# Side-chain changes in a minibinder against a protein adenylyltransferase

The target was a protein adenylyltransferase.

Target sequence: MKNVEDIEKIIEKEKEELLREYKIKNIGIFGSYAKNTAKEKSDIDLIVEFEEPVSLLGVIKAENYLTELLGIRVDLVPKEDIRKELKETILKEVIYI

Starting binder sequence: PTEKEIERARLFPEVVSKVARRAPGFNPEYRERLYNIIVVSDLSDEEVTRLTNAVYRELLAAQ

Predicted complex (target, then binder):
Amino acid sequence: MKNVEDIEKIIEKEKEELLREYKIKNIGIFGSYAKNTAKEKSDIDLIVEFEEPVSLLGVIKAENYLTELLGIRVDLVPKEDIRKELKETILKEVIYI
Amino acid sequence: PTEKEIERARLFPEVVSKVARRAPGFNPEYRERLYNIIVVSDLSDEEVTRLTNAVYRELLAAQ
């Protein structure tokens, strides 16, 4: 199982493509992987900021790319979609790449 | 069918899955609205982005 440091390194190497092809200007890890409570079948939670509006289709395409890249199922969450009551908790634990 | 049409039809079930996980109020009416925008209508990418985001925001607000 990849740990969070391995995941960071993989994503960091691809940041130019994430920006160019998927419009992702900022990306971070949160949830079980950030808290070191992930299990072997856990999805990895990634928070993203897009440089321009992206459709649900565009989000899915980016999510599929990251899943292939990491070999771990990715749950890609746009920052603007996070519920207000969860936002403080999530943003405090995010590991930005 | 065009490459765009094929891609949209292929991605539609994944859109539904993501919306259903995120929005408890998701129902067949919302699914059909998304289907019409994404698959049935020959809309530009800008129109699809605008209309699907509007539907999704409506869903999230309704919780």

All structures and effects on binding described here were predicted by computation, not measured.

## Trial 1: Gln63 to Glu

Gln63, the binder's last residue, had no lasting contact with the target and was changed to Glu. The predicted effect was neutral, and the starting sequence remained the working design. Glu63 also lacked a stable partner, which probably explained why the added charge mattered little.

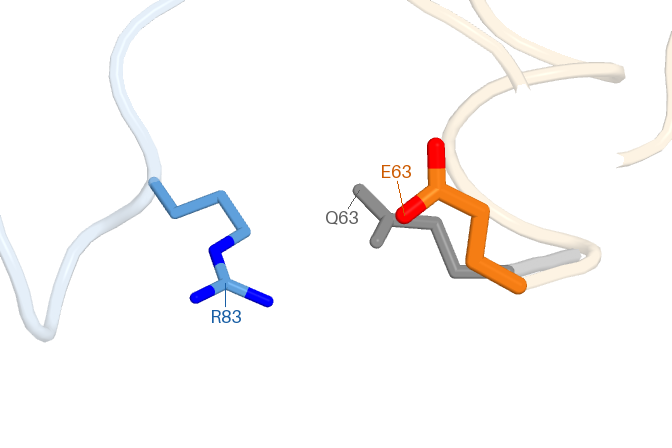
Gln63 to Glu, with the old side chain in gray, the new one in orange and target Arg83 in blue. Dashes in these pictures mark polar contacts in a single prediction; some don't hold up in repeat predictions, and the text doesn't count them.

## Trial 2: Arg8 to Met and Leu11 to Phe

In the binder's first helix, Arg8, which grazed target Leu57, became Met, and Leu11, which lay against target Leu57 and Lys61, became Phe. The pair was predicted to weaken binding greatly and was dropped. The binder could no longer be placed reliably on the target. A bulky ring may have fitted poorly where leucine had sat, but the changes were not tested separately.

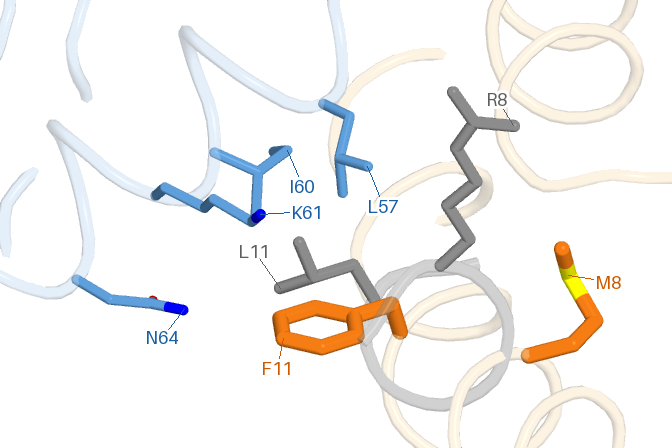
Leu11 to Phe and Arg8 to Met, with target Leu57, Ile60, Lys61 and Asn64.

## Trial 3: Glu7 to Asp and Val48 to Asn

Binder Glu7, salt-bridged to target Lys61, was shortened to Asp. Val48 in the third helix, lightly touching target Leu57, became Asn. The variant was inferior by the score and was set aside. Asp7 kept the salt bridge, while Asn48 had no regular contact. Either the shorter reach of Asp or a polar amide near a hydrophobic patch could have been responsible.

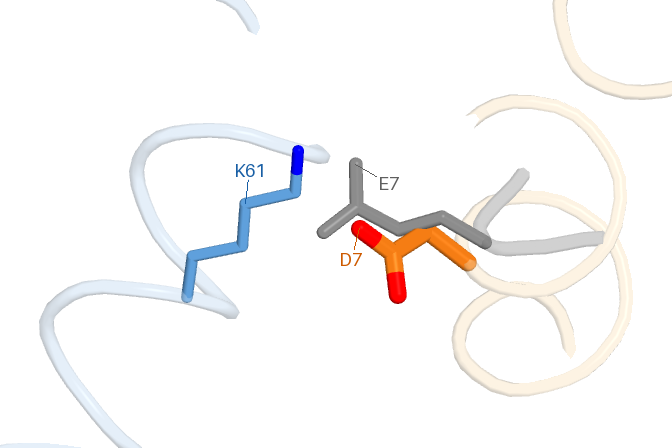
Glu7 to Asp, with target Lys61.

## Trial 4: Leu11 to Ala

Binder Leu11, resting on target Leu57 and Lys61, was changed to Ala. The predicted effect was strongly negative, so leucine stayed. No dependable binding arrangement emerged. A methyl group was probably too small to cover Leu57 and the hydrocarbon stem of Lys61.

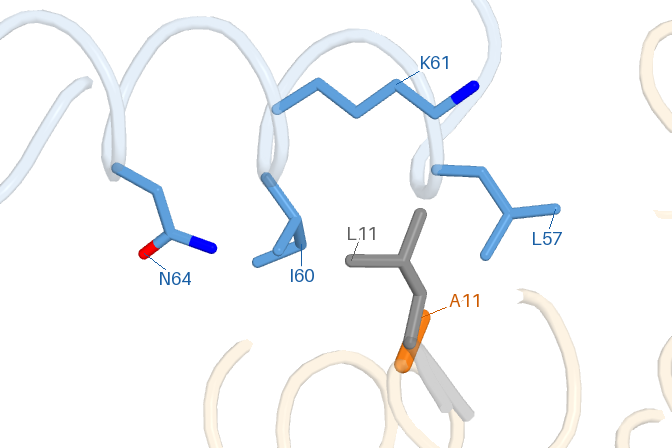
Leu11 to Ala, with target Leu57, Ile60, Lys61 and Asn64.

## Trial 5: Arg21 to Ser

Arg21, in the binder's first helix, formed a salt bridge with target Asp75 and was changed to Ser. This was predicted to strengthen binding, and Ser21 entered the working design.

Serine made no persistent contact. Elsewhere, binder Val15 gained packing against target Ile60, and binder Lys18 lost its hydrogen bond to the backbone of target Leu76. Because binder Lys18 and Arg22 also paired with Asp75, Arg21 may have been redundant among these neighbors, its removal easing a crowd of positive charges.

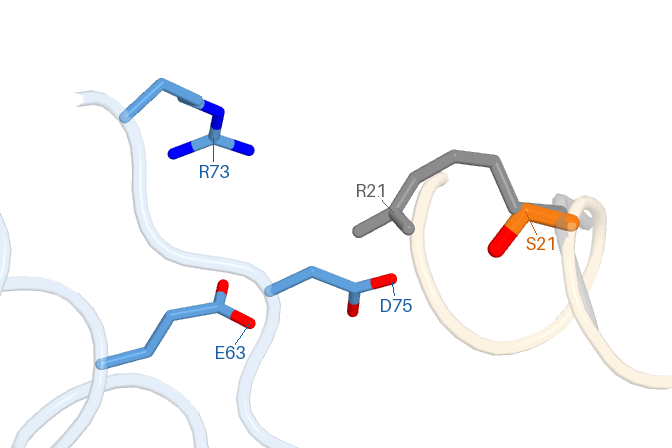
Arg21 to Ser, with target Glu63, Arg73 and Asp75.

## Trial 6: Ile38 to Asp

Ile38, which reached from the binder's second helix to target Leu57, became Asp. The change was predicted to be very harmful and was not kept. The position of the binder became uncertain. A carboxylate pressed against leucine would shed water without gaining a polar partner, a likely source of the penalty.

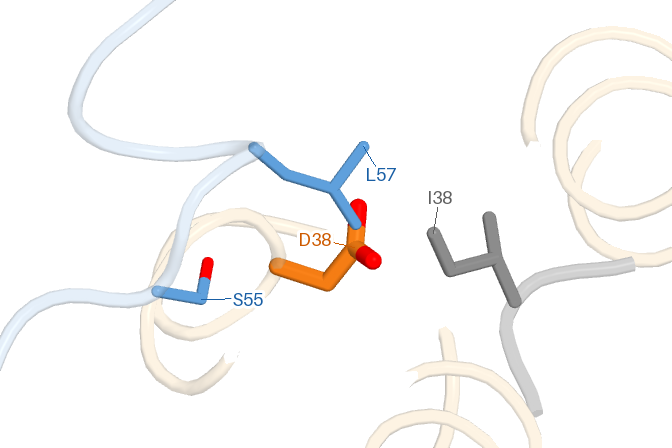
Ile38 to Asp, with the variant laid onto the earlier design's pose beside target Ser55 and Leu57.

## Trial 7: Lys18 to Tyr and Arg22 to Gln

In the binder's first helix, Lys18 became Tyr and Arg22 became Gln. The lysine had lain across target Val59 and Ile60 and formed salt bridges with Glu63 and Asp75. The arginine had paired with target Asp75, hydrogen-bonded to the Leu76 backbone and touched Val77. The variant was far superior by the score and became the working design.

Tyr18 packed against target Leu56, Val59, Ile60 and Glu63 and hydrogen-bonded to the Leu76 backbone, while Gln22 hydrogen-bonded to Asp75. Binder Val19 gained contact with target Leu56, and binder Val15 lost target Ile60. A broad ring with a polar tip plausibly suited this hydrophobic surface and its bordering backbone, although the trial could not divide credit between the changes.

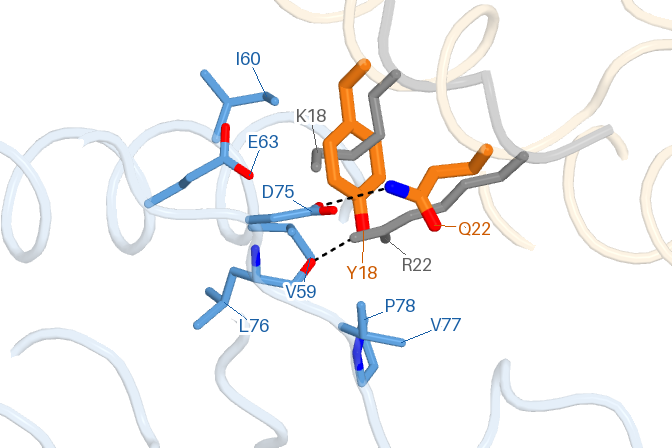
Lys18 to Tyr and Arg22 to Gln, with target Val59, Ile60, Glu63, Asp75, Leu76 and Val77.

## Trial 8: Gln22 to Glu and Leu60 to Val

Binder Gln22, hydrogen-bonded to target Asp75, became Glu. Leu60 in the third helix, leaning on target Asp81, became Val. Together they were predicted to weaken binding sharply, and neither was retained. The binder adopted a different pose in which neither new residue held a contact. Repulsion between Glu22 and Asp75 was one plausible cause, and the shorter reach of valine another.

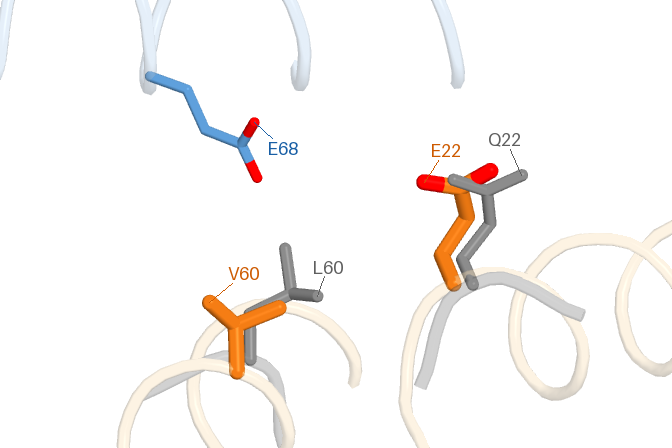
Gln22 to Glu and Leu60 to Val, with the old binder laid onto the new pose and target Glu68 drawn.

## Trial 9: Glu7 to Asp and Tyr18 to Met

Binder Glu7, which both packed and paired with target Lys61, became Asp. Binder Tyr18, spanning the target from Leu56 to Glu63 and bonded to the Leu76 backbone, became Met. The predicted effect was heavily negative, leaving the working design unchanged.

The binder shifted, and Asp7 lost hold of Lys61. Met18 still met target Leu56, Val59 and Ile60, but lacked the Glu63 contact and the hydrogen bond. Binder Leu11 parted from target Lys61, and binder Val15 from target Leu56 and Leu57. Losing the tyrosine may have loosened the helix, though Asp7, also present in the inferior variant of trial 3, could have contributed.

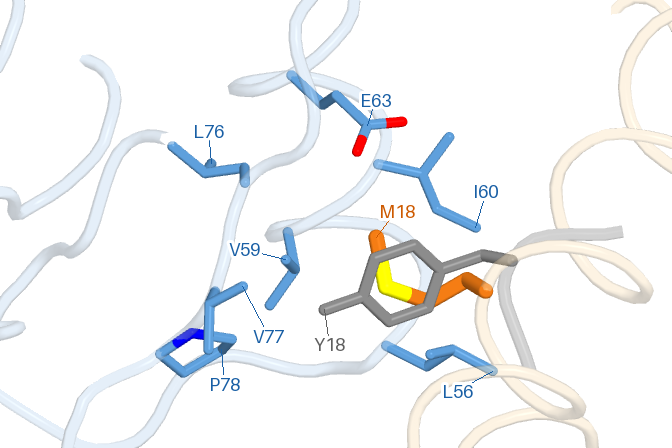
Tyr18 to Met, with target Leu56, Val59, Ile60, Glu63 and Leu76.

## Trial 10: Ala23 to Ile and Tyr35 to Glu

Ala23, in a binder loop, became Ile, and Tyr35, in the second helix, became Glu. Neither had consistently touched the target. By the score the variant was far inferior, and it was discarded. It had no reliable placement, and the earlier contacts did not explain why. The changes may have disturbed the binder's own fold.

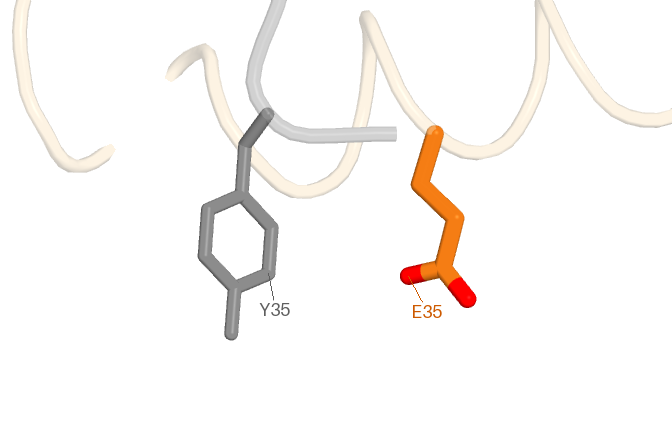
Tyr35 to Glu, with the variant laid onto the earlier design's pose and no target residue near enough to draw.

## Trial 11: Tyr18 to Lys

Binder Tyr18, which covered target Leu56, Val59, Ile60 and Glu63 and bonded to the Leu76 backbone, was returned to Lys. The reversal was predicted to be very harmful, and tyrosine was retained.

Lys18 kept the backbone hydrogen bond and the packing against Val59 and Ile60, and formed salt bridges with target Glu63 and Asp75. It missed Leu56, however, and binder Leu60 lost target Asp81. This single change showed the value of tyrosine alongside Gln22, and suggested that broad packing outweighed salt bridges here.

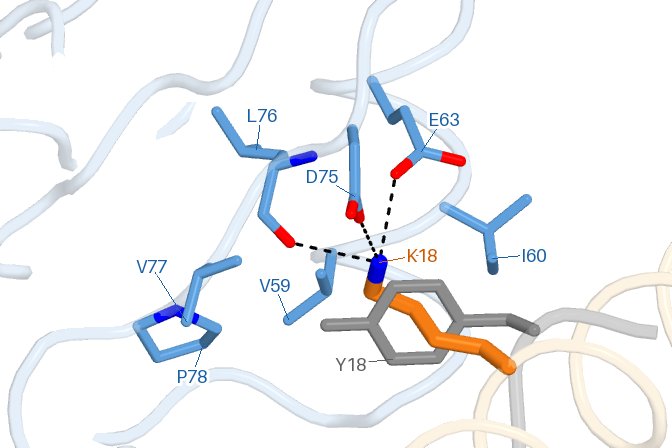
Tyr18 to Lys, with target Val59, Ile60, Glu63, Asp75 and Leu76.

## Trial 12: Leu60 to His

Binder Leu60, in contact with target Asp81, was changed to His. A large weakening of binding was predicted, so the change was dropped. His60 found no stable partner, binder Tyr18 lost target Glu63, and binder Thr49 lost target Val54. These scattered losses suggested that leucine helped seat the binder as a whole.

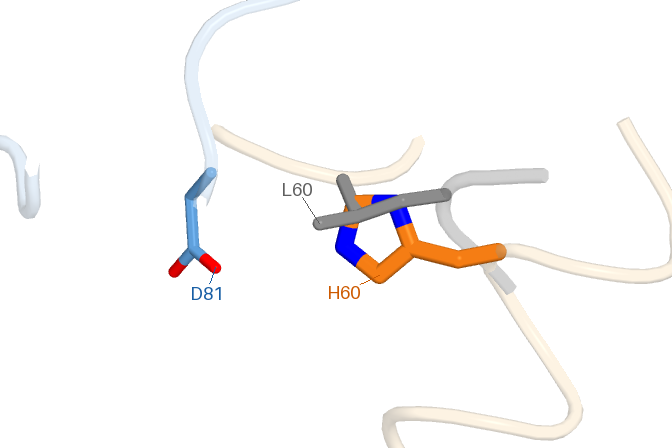
Leu60 to His, with target Asp81.

## Trial 13: Glu14 to Gln and Tyr30 to Asn

Glu14 in the binder's first helix, touching target Ile60 and hydrogen-bonded to Asn64, became Gln. Tyr30 in the second helix, without a regular target contact, became Asn. The predicted effect was strongly negative, and both were left behind. Gln14 preserved the old interactions and Asn30 added none, so the contacts offered no explanation. The lost charge or altered packing within the binder might have mattered.

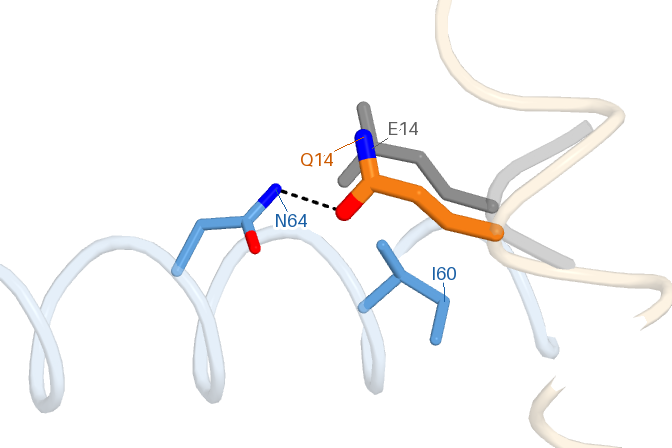
Glu14 to Gln, with target Ile60 and Asn64.

## Trial 14: Val15 to Tyr

Val15, nestled from the binder's first helix against target Leu56 and Leu57, became Tyr. The result was much inferior by the score, and valine stayed. The binder took a different pose, with Tyr15 against target Leu57 and Ile60. The ring was probably too large for the space valine had filled.

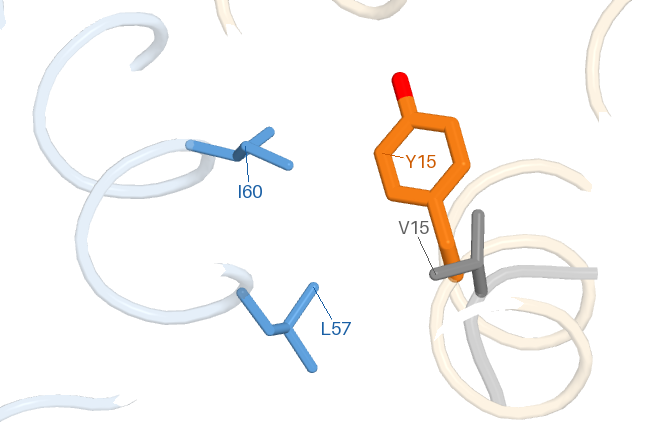
Val15 to Tyr, with the old binder laid onto the new pose beside target Leu57 and Ile60.

## Trial 15: Val15 to Asn and Asn53 to Leu

Binder Val15, on target Leu56 and Leu57, became Asn. Asn53 in the third helix, hydrogen-bonded to the backbone of target Val54, became Leu. The combination was predicted to be highly harmful and was rejected. No well-defined complex resulted. Either mismatch could have sufficed: Asn brought a polar group to a hydrophobic site, and the Leu side chain could not form the hydrogen bond.

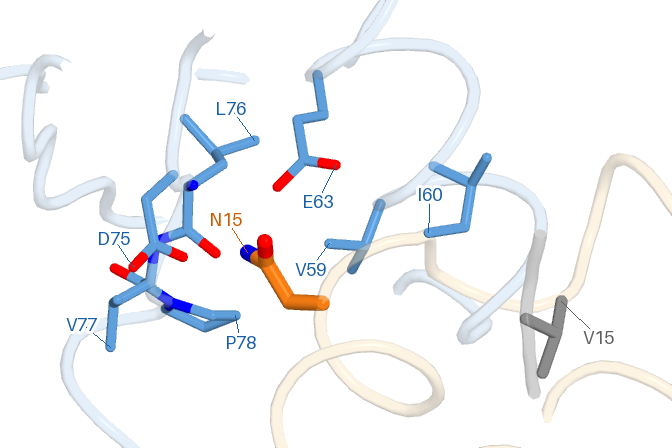
Val15 to Asn, with the variant laid onto the earlier design's pose and target Val59, Ile60, Glu63 and Asp75 through Pro78 drawn.

## Trial 16: Ser21 to Arg and Leu43 to Tyr

Binder Ser21 was returned to Arg, and Leu43, in a binder loop, became Tyr. Neither had held a target contact. The predicted effect was positive, and both changes joined the working design.

Arg21 formed salt bridges with target Glu63 and Asp75, whereas Tyr43 had no lasting contact. With Lys18 and Arg22 replaced by neutral residues, arginine plausibly now supplied a charge that had been redundant in trial 5. A contribution from Tyr43 could not be excluded.

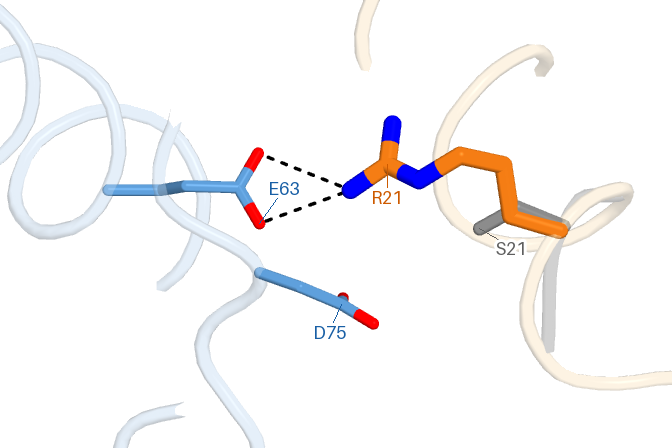
Ser21 to Arg, with target Glu63 and Asp75.

## Trial 17: Thr49 to Phe

Thr49 in the binder's third helix, fitted against the target loop of Pro53, Val54 and Ser55, became Phe. The change was predicted to weaken binding greatly and was not adopted. Phe49 touched target Ser55 and Leu57, giving up Pro53 and Val54, while binder Arg57 gained a hydrogen bond to the Val54 backbone. The loop seemed to accommodate a small side chain better than a ring.

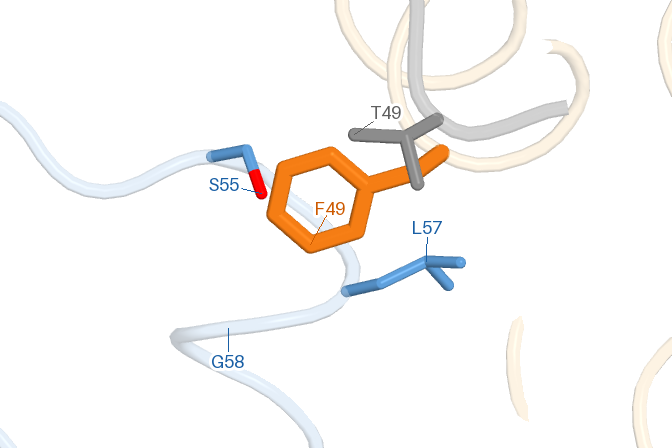
Thr49 to Phe, with the old binder laid onto the new pose beside target Ser55, Leu57 and Gly58.

## The final design: Lys18 to Tyr, Arg22 to Gln and Leu43 to Tyr

The best design came from trial 16, with position 21 back at its original Arg. It was far superior to the start by the score, and its interface was predicted with confidence.

Final binder sequence: PTEKEIERARLFPEVVSYVARQAPGFNPEYRERLYNIIVVSDYSDEEVTRLTNAVYRELLAAQ

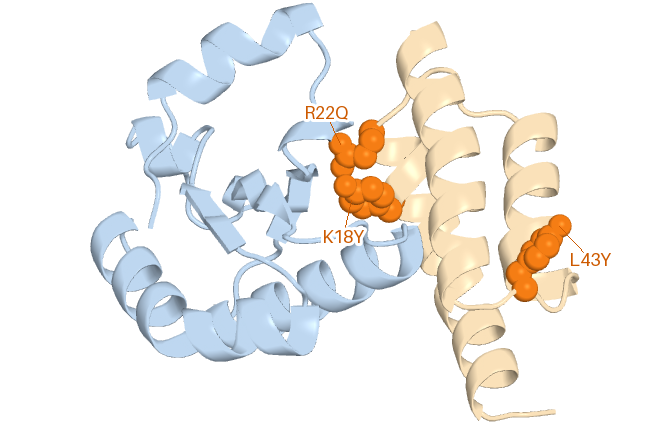
The final complex, with the target in pale blue, the binder in pale orange and side chains that differ from the start as orange spheres.

## What the predictions favored

The predictions favored closely fitted hydrophobic cover over target Leu56, Leu57, Val59 and Ile60. In the binder this meant medium-sized aliphatic residues at Leu11 and Ile38, a compact one at Val15, and a ring with a hydrogen-bonding tip at Tyr18. Binder Val19, Leu34 and Tyr56 also packed around target Leu56, though they were never varied. Small Thr49 suited the target loop, and binder Leu60 suited target Asp81.

Polar partners surrounded this core, although their individual worth was not isolated. Binder Glu7 and Glu14 met target Lys61 and Asn64, binder Asn53 met the target Val54 backbone, and binder Arg57 met target Glu80 and Asp81. Near target Glu63 and Asp75, the favored arrangement was Arg21 accompanied by neutral Tyr18 and Gln22, rather than a cluster of positive charges.

Single changes argued against Ala at binder position 11, large rings at 15 and 49, Lys at 18, Asp at 38 and His at 60. Paired changes cast less specific doubt on Asp7, Phe11, Asn15, Glu22, Leu53 and Val60, and on replacing Glu14, Tyr30 or Tyr35. The absence of a target contact was no assurance that a residue could be changed without a predicted cost.